A phenylalanine projects from a helix at this binding site, offering an aromatic face amid aliphatic and acidic neighbours. It belongs to the target, a DUF3263 domain-containing protein from Microbacterium, and the binder is a 125-residue nanobody. All structures and outcomes here are computed predictions, untested by experiment.

Target sequence: MPAPTVQQLLDFEAAHADGLGDIEGEIRRMLGIPPARYFQLLMRAAATMEGQAHDAITAHRILRQIATSRATAAPSPGRAGPRGARS

Starting nanobody: QVQLQESGGGLVQAGGSLRLSCAASGGTVSIYDIGWFRQAPGKEREFVAASLWIGGSTYYADSVRGRFTISRDNAKNTVYLEMNSLKPEDTAVYYCAARRPFRGAPSRPERYNFWGQGTQVTVSS

Modelled complex:
Amino acid sequence: MPAPTVQQLLDFEAAHADGLGDIEGEIRRMLGIPPARYFQLLMRAAATMEGQAHDAITAHRILRQIATSRATAAPSPGRAGPRGARS
Amino acid sequence: QVQLQESGGGLVQAGGSLRLSCAASGGTVSIYDIGWFRQAPGKEREFVAASLWIGGSTYYADSVRGRFTISRDNAKNTVYLEMNSLKPEDTAVYYCAARRPFRGAPSRPERYNFWGQGTQVTVSS
Repeated sequence: MPAPTVQQLLDFEAAHADGLGDIEGEIRRMLGIPPARYFQLLMRAAATMEGQAHDAITAHRILRQIATSRATAAPSPGRAGPRGARS
Repeated sequence: QVQLQESGGGLVQAGGSLRLSCAASGGTVSIYDIGWFRQAPGKEREFVAASLWIGGSTYYADSVRGRFTISRDNAKNTVYLEMNSLKPEDTAVYYCAARRPFRGAPSRPERYNFWGQGTQVTVSS
């Protein structure tokens, strides 16, 4: 089976956004790829013009999660030394 | 379908430490966002910490930042919450929860679809 297209990745994500059921099994059965690979490809698909033109709502939700993760990946403030930064 | 079970709760004196475990079965923990929440009697469920799939990012509620650490052991299909410098106000039932990636803010309990049964943590003064 050929690799999923940008459109197929976003359509699958939109149909399964609620996270109900066996998402791991559905990814393998319907897309023929491992779940970890699916999420990596989905990230790339959301960032393309083609993906955003196809399903802007799903694409932008994924892009917002990426941006949120980059914000939380900054050094943890609870383990920093004496307070004096960031205020 | 992924199922979660917490363990490691108990009674501890203030200033003490506990490590909670969240073991996953029927699914692979490494592909999920995992959150820890807690609920004291008569209070609403409160966000504690999360480990996101994307980037391995971690997030903590202000009340626990610097005292609690979330981590994963993918080989054991388990997520941990290491709790240090425990205070009486940390007394609650602690729940782990899982969601698929790309569901927005990790602090929102309605964004999580799979929940464990909870483990009681009691911190005596």

The nanobody's binding loops, CDR1, CDR2 and CDR3, converge on that phenylalanine, target Phe39. Each variant adds mutations to the running best nanobody, initially this one.

## Positions 103 and 113

With arginine 103 to leucine and asparagine 113 to lysine, both in CDR3, predicted affinity rises sharply. Arg103 hydrogen-bonds to the backbone of target Ala17, whereas Leu103 lies against target Gly19 and bonds through its own backbone to target Gln65. Residue 113 moves from target Gly19 to Gly21 as the pose shifts. Neither mutation can be credited alone, and both are carried forward.

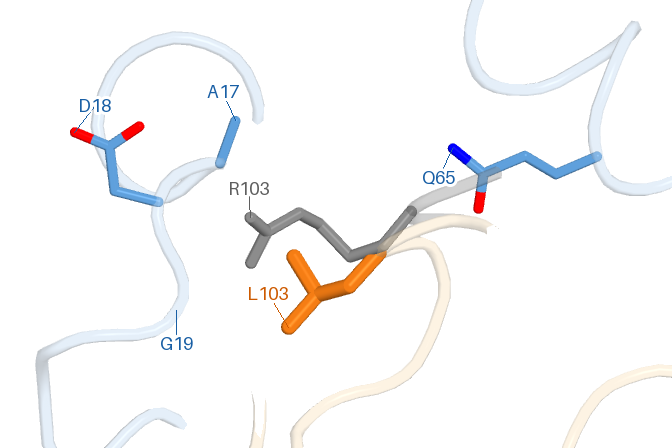
Arginine 103 (gray) to leucine (orange), with target Ala17, Gly19 and Gln65 in blue. These views use one predicted model apiece and draw its polar contacts as dashes; a bond that most other predictions lack is treated as absent in the text.

## Positions 32 and 54

Tyrosine 32 to asparagine in CDR1, with isoleucine 54 to phenylalanine in CDR2, makes the modelled interaction much weaker. Phe54 keeps the isoleucine's contacts, but Asn32 loses the tyrosine's hydrogen bond and packing with target Glu24. The nanobody shifts, and its Thr28 backbone also releases Glu24, suggesting that the damage centres there.

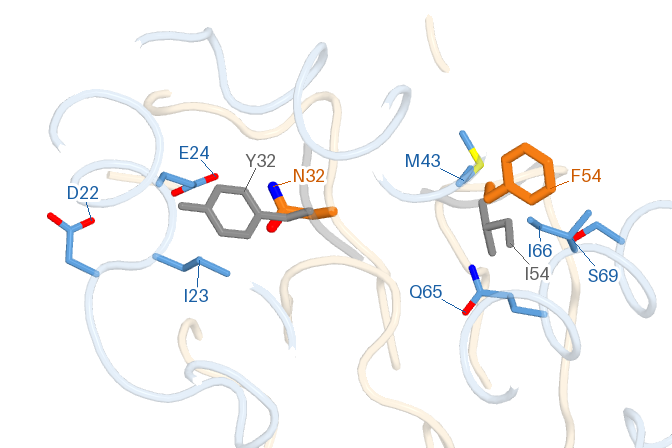
Tyrosine 32 to asparagine and isoleucine 54 to phenylalanine, with target Glu24, Met43 and Ile66.

## Positions 100 and 102

Arginine 100 to tyrosine and phenylalanine 102 to isoleucine, in CDR3, lower predicted affinity steeply. In the running best, Arg100 forms a salt bridge with target Glu13, and Phe102 nestles among target Phe39, Leu42, Met43 and Ile62. The variant cannot be placed reliably, perhaps because it sacrifices both a charge pair and a hydrophobic fit.

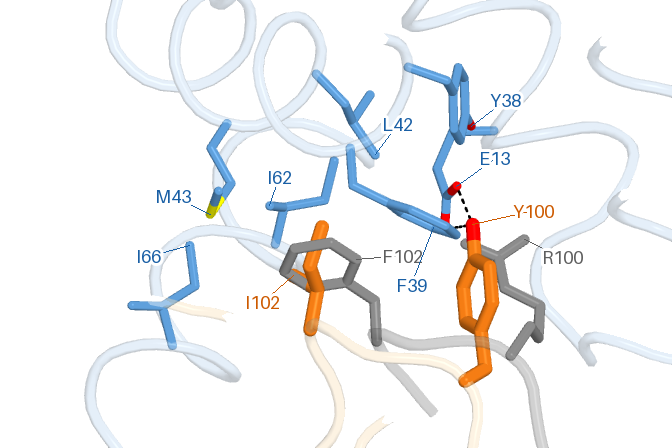
Arginine 100 to tyrosine and phenylalanine 102 to isoleucine, with target Glu13, Phe39 and Leu42.

## Positions 54 and 102

Combining isoleucine 54 to lysine with phenylalanine 102 to asparagine greatly weakens the modelled interaction. Both original side chains touch target Met43. No dependable pose emerges, but polar replacements plausibly suit this greasy surface poorly, since burying them costs their bonds to water.

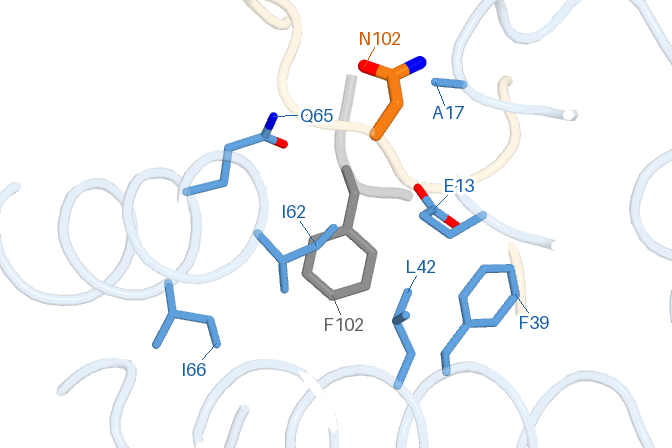
Phenylalanine 102 to asparagine, overlaid on the earlier pose, with target Phe39, Leu42 and Ile62.

## Positions 57 and 101

After serine 57 to tyrosine in CDR2 and proline 101 to leucine in CDR3, predicted affinity falls far. The nanobody's Ser57 hydrogen-bonds to target Ser69, while its Pro101 rests on target Phe39. The variant's placement is uncertain, so added bulk and a looser loop are only possible causes.

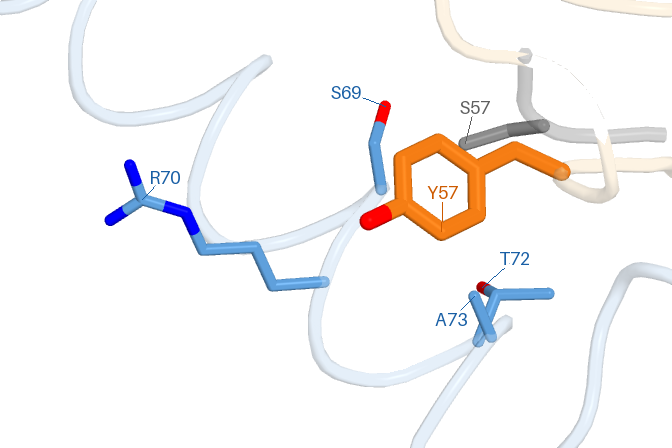
Serine 57 to tyrosine, with target Ser69, Arg70 and Thr72.

## Positions 32 and 57

Tyrosine 32 to phenylalanine, paired with serine 57 to tyrosine, leaves the modelled interaction much weaker. Phe32 lacks the hydroxyl that bonds to target Glu24 and only grazes target Ile23. In a shifted pose, Tyr57 trades the serine's hydrogen bonds to target Ser69 for packing against target Arg70 and Ala73. Either polar loss could matter.

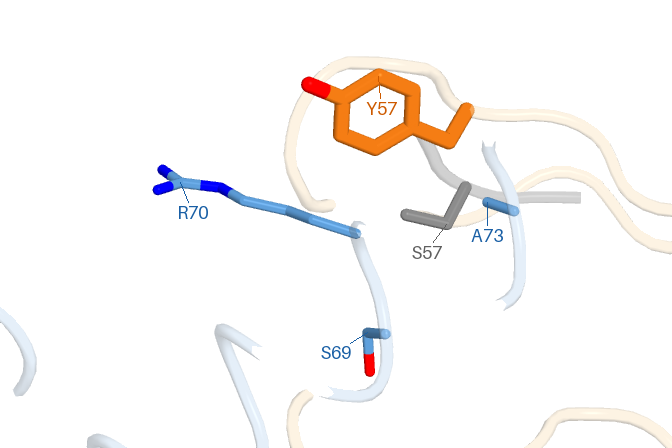
Serine 57 to tyrosine, with target Ser69, Arg70 and Ala73.

## Position 55

Glycine 55 to leucine, in CDR2, raises predicted affinity. Glycine hardly reaches the target, whereas leucine lies against target Ser69 and Arg70. The added packing apparently outweighs what the nanobody's Ile54 gives up, a contact with target Met43 and a backbone hydrogen bond to Ser69. Leu55 joins the running best.

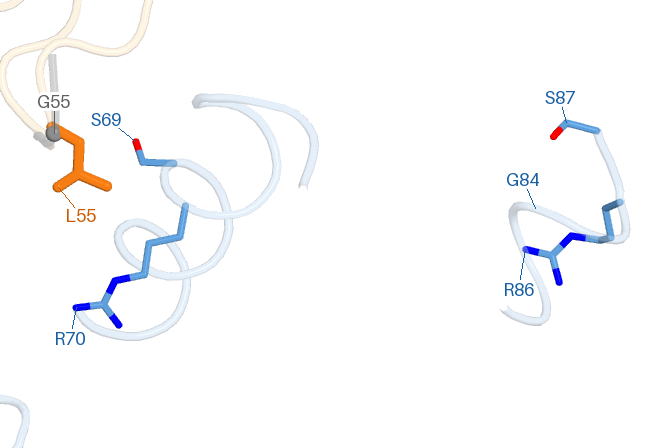
Glycine 55 to leucine, with target Ser69 and Arg70.

## Positions 59 and 102

With tyrosine 59 to tryptophan in CDR2 and phenylalanine 102 to histidine, predicted affinity drops heavily. Tyr59 hydrogen-bonds to target Thr72, and Phe102 occupies the hydrophobic pocket beside target Phe39. Histidine may be too polar for that pocket, but no trustworthy pose shows the new contacts.

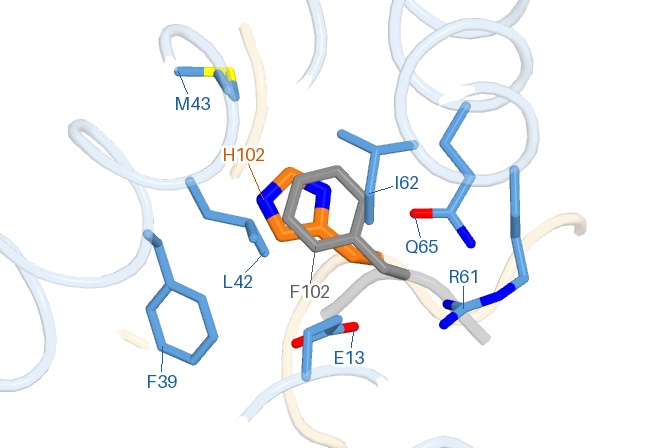
Phenylalanine 102 to histidine, with target Phe39, Met43 and Ile62.

## Position 34

Isoleucine 34 to valine, in CDR1, leaves predicted affinity essentially unchanged. Neither side chain makes lasting contact with the target, although the nanobody's Ile54 regains target Met43. The mutation is not kept.

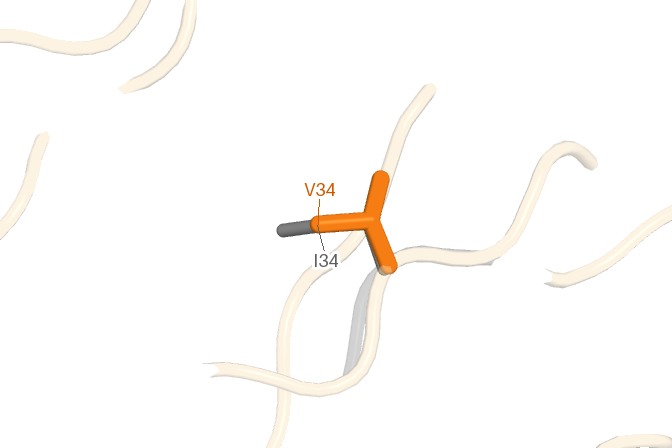
Isoleucine 34 to valine, with no target residue near enough to draw.

## Positions 55 and 102

Leucine 55 to tryptophan and phenylalanine 102 to isoleucine weaken the modelled interaction severely. Trp55 retains target Arg70 but loses Ser69. Ile102 touches target Phe39 and Met43 but no longer Leu42, Ile62 or Gln65, suggesting that it underfills the pocket. The nanobody's Thr28 also loses its hydrogen bonds to target Glu24, so blame may be shared.

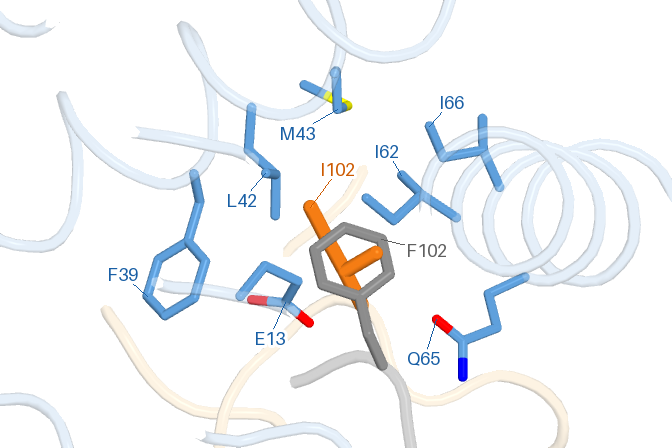
Phenylalanine 102 to isoleucine, with target Phe39, Leu42, Met43 and Ile62.

## Position 31

On mutating isoleucine 31 to leucine in CDR1, predicted affinity falls. Ile31 fits against target Glu24, Pro35, Ala36 and Phe39, and leucine keeps all but Phe39. As the two side chains are isomers, the position of the branch probably decides the fit.

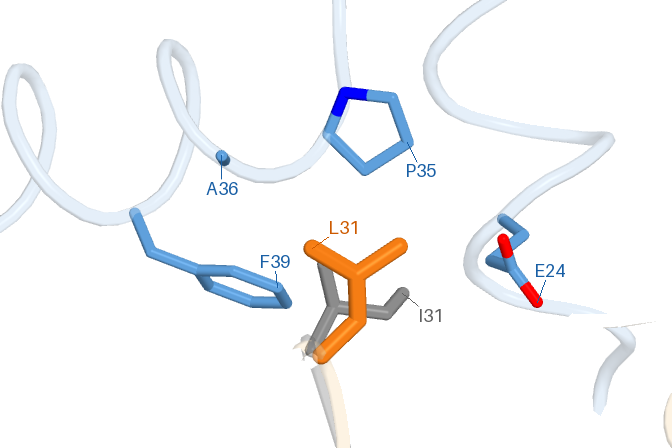
Isoleucine 31 to leucine, with target Glu24, Pro35, Ala36 and Phe39.

## Positions 101 and 103

Proline 101 to serine with leucine 103 to phenylalanine gives a far weaker modelled interaction. The original residues cover target Phe39 and Gly19 respectively and flank the nanobody's Phe102. Replacing them may disturb how the loop presents that ring, though the variant's geometry is unresolved.

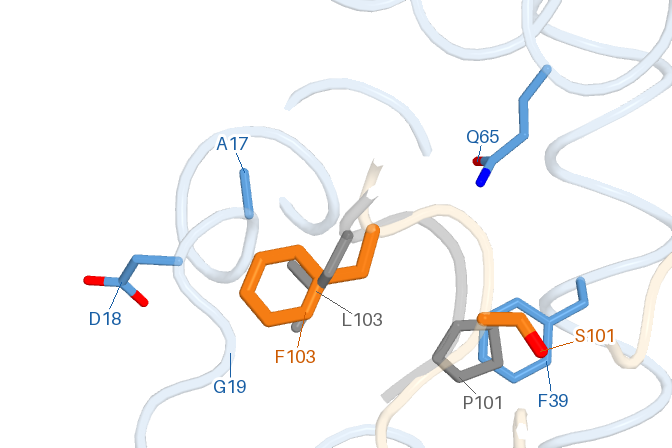
Proline 101 to serine and leucine 103 to phenylalanine, with target Gly19, Phe39 and Gln65.

## Positions 100 and 101

Arginine 100 to threonine and proline 101 to tryptophan send predicted affinity sharply down. Threonine cannot reproduce the salt bridge to target Glu13, and tryptophan may crowd the space proline occupies against target Phe39. Without a credible pose, the explanation remains tentative.

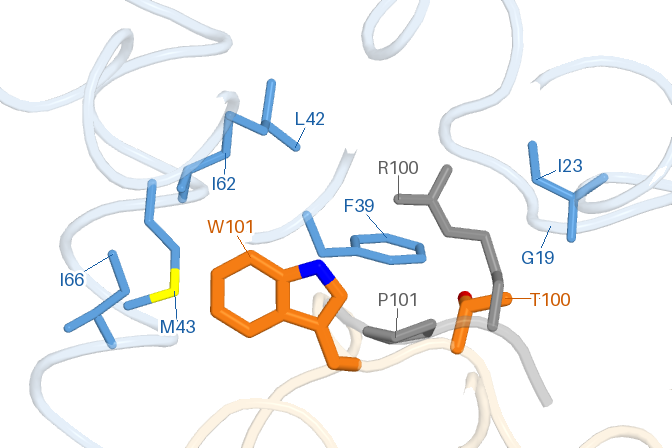
Arginine 100 to threonine and proline 101 to tryptophan, with target Gly19, Ile23 and Phe39.

## Positions 29 and 30

With valine 29 to phenylalanine and serine 30 to isoleucine, in CDR1, the modelled interaction gets stronger. Neither original residue steadily touches the target, nor does Phe29, and Ile30 merely brushes target Ala36. Elsewhere, the nanobody's Lys113 gains a hydrogen bond to the backbone of target Gly21. These contacts do little to explain the gain. Both mutations are carried forward.

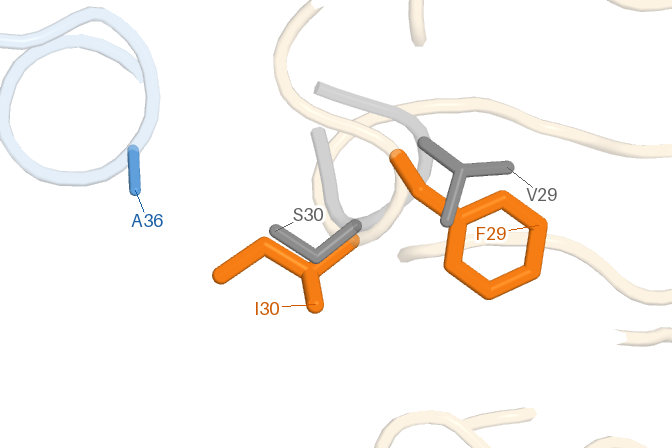
Valine 29 to phenylalanine and serine 30 to isoleucine, with target Ala36.

## Position 55 again

Leucine 55 to methionine holds predicted affinity about level. Methionine meets the same target residues, Ser69 and Arg70, so either nonpolar chain seems to serve. The running best keeps leucine.

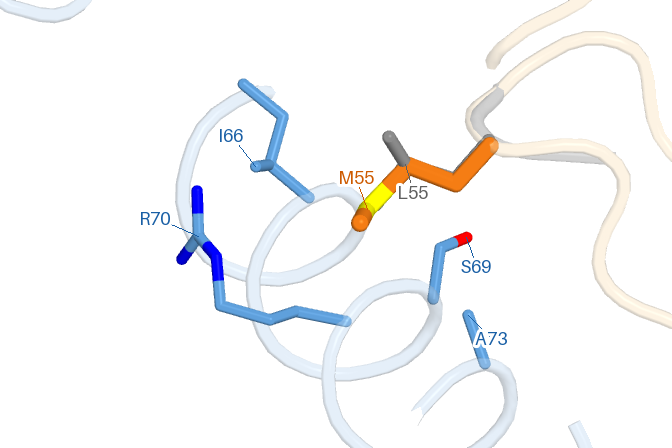
Leucine 55 to methionine, with target Ser69 and Arg70.

## Position 31 again

Isoleucine 31 to alanine brings a large fall in predicted affinity. Alanine still touches target Pro35, Ala36 and Phe39 but loses Glu24. A lone methyl group presumably fills too little of the space between them.

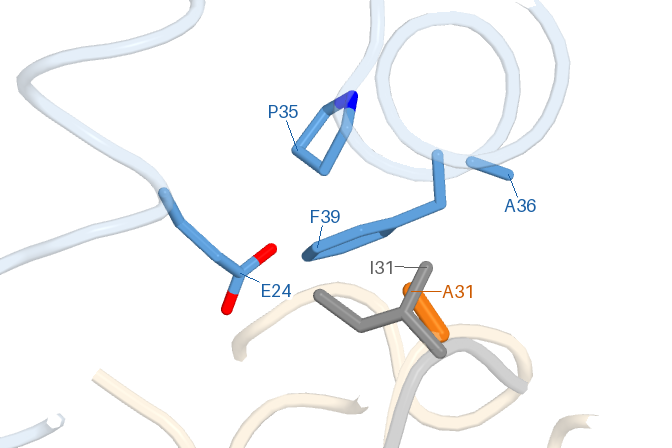
Isoleucine 31 to alanine, with target Glu24, Pro35, Ala36 and Phe39.

## Positions 28 and 104

Threonine 28 to histidine in CDR1 and glycine 104 to aspartate in CDR3 greatly weaken the modelled interaction. His28 keeps the backbone hydrogen bond to target Glu24 but loses the side-chain one. Asp104 gives up glycine's backbone bond to target Gln65, perhaps because the loop needs glycine's flexibility. The two effects cannot be separated.

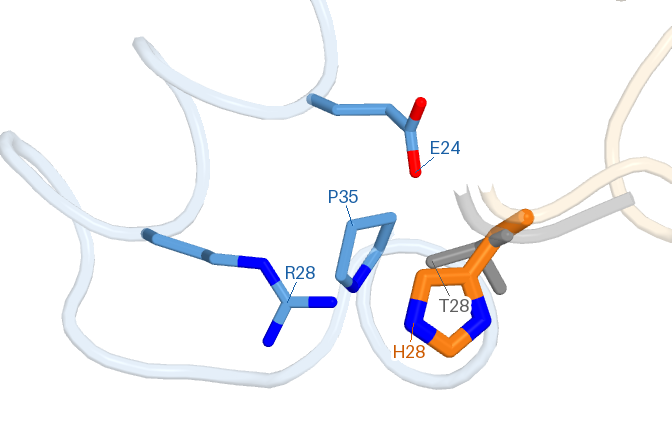
Threonine 28 to histidine, with target Glu24, Arg28 and Pro35.

## Positions 31 and 100

When isoleucine 31 to leucine accompanies arginine 100 to tryptophan, predicted affinity plunges. Trp100 lies against target Ile23, Ile27, Tyr38 and Phe39, but forfeits the salt bridge to target Glu13 and the hydrogen bond to the His16 backbone. Leu31, already unfavorable alone, here loses target Glu24 and Ala36. The steeper fall suggests that packing cannot replace arginine's polar contacts.

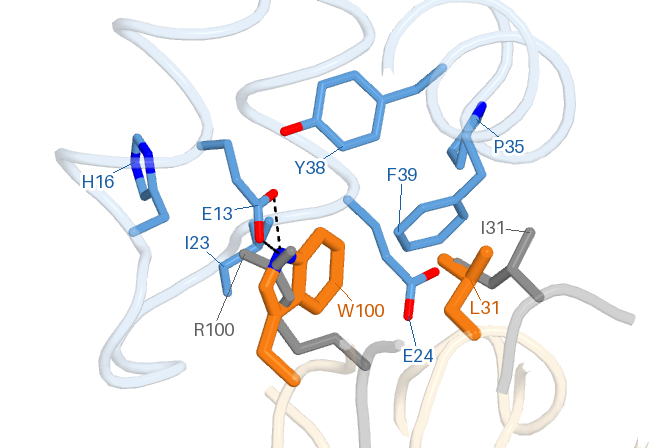
Isoleucine 31 to leucine and arginine 100 to tryptophan, with target Glu13, His16, Glu24 and Phe39.

## Position 32

Tyrosine 32 to asparagine, now alone, makes the modelled interaction much weaker. Tyrosine both lies against target Glu24 and hydrogen-bonds to it, while asparagine scarcely reaches it. Polarity without length is apparently insufficient.

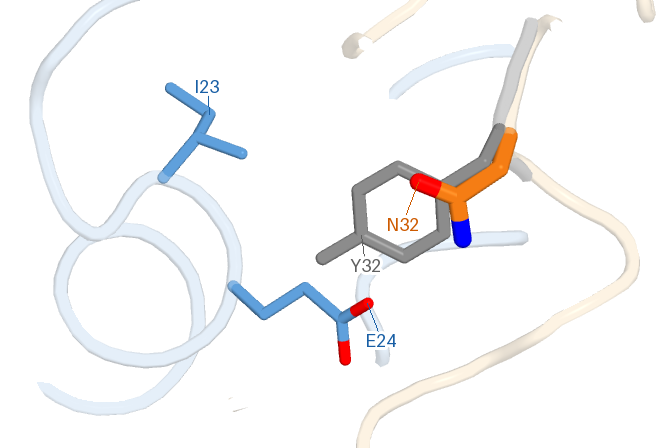
Tyrosine 32 to asparagine, with target Ile23 and Glu24.

## The resulting nanobody

The overall best design combines valine 29 to phenylalanine, serine 30 to isoleucine, glycine 55 to leucine, arginine 103 to leucine and asparagine 113 to lysine. Its predicted affinity is far above that of the start, and its interface is modelled with confidence.

Final nanobody: QVQLQESGGGLVQAGGSLRLSCAASGGTFIIYDIGWFRQAPGKEREFVAASLWILGSTYYADSVRGRFTISRDNAKNTVYLEMNSLKPEDTAVYYCAARRPFLGAPSRPERYKFWGQGTQVTVSS

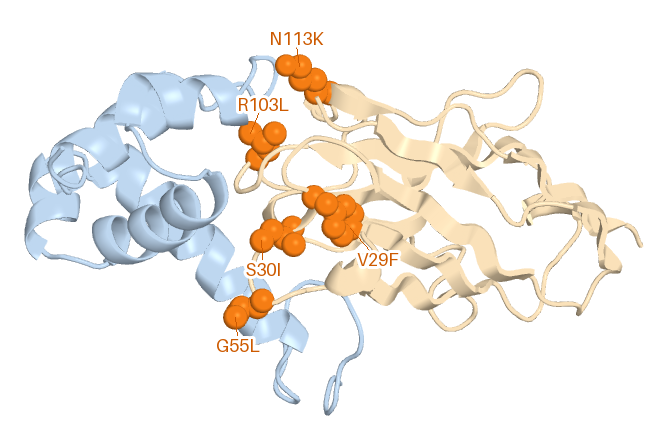
The final complex, with the target pale blue, the nanobody pale orange and its mutated side chains as orange spheres.

The predictions favor a binder that surrounds target Phe39 with closely fitting nonpolar residues: Ile31, Trp53, Pro101 and Phe102. Of these, only Ile31 is tested alone, and Trp53 is never varied. They also favor polar partners for the target's acids, with Arg100 facing target Glu13, and Thr28 and Tyr32 offering hydroxyls to target Glu24.

Modelled gains come from around this core: leucine at binder position 55, where methionine does about as well, Leu103 together with Lys113, and Phe29 together with Ile30. The predictions argue against reshaping or shrinking Ile31 and shortening Tyr32. On the less direct evidence of paired mutations, they also discourage removing the charge of Arg100, replacing Pro101, Phe102 or Gly104, and putting tyrosine in place of Ser57.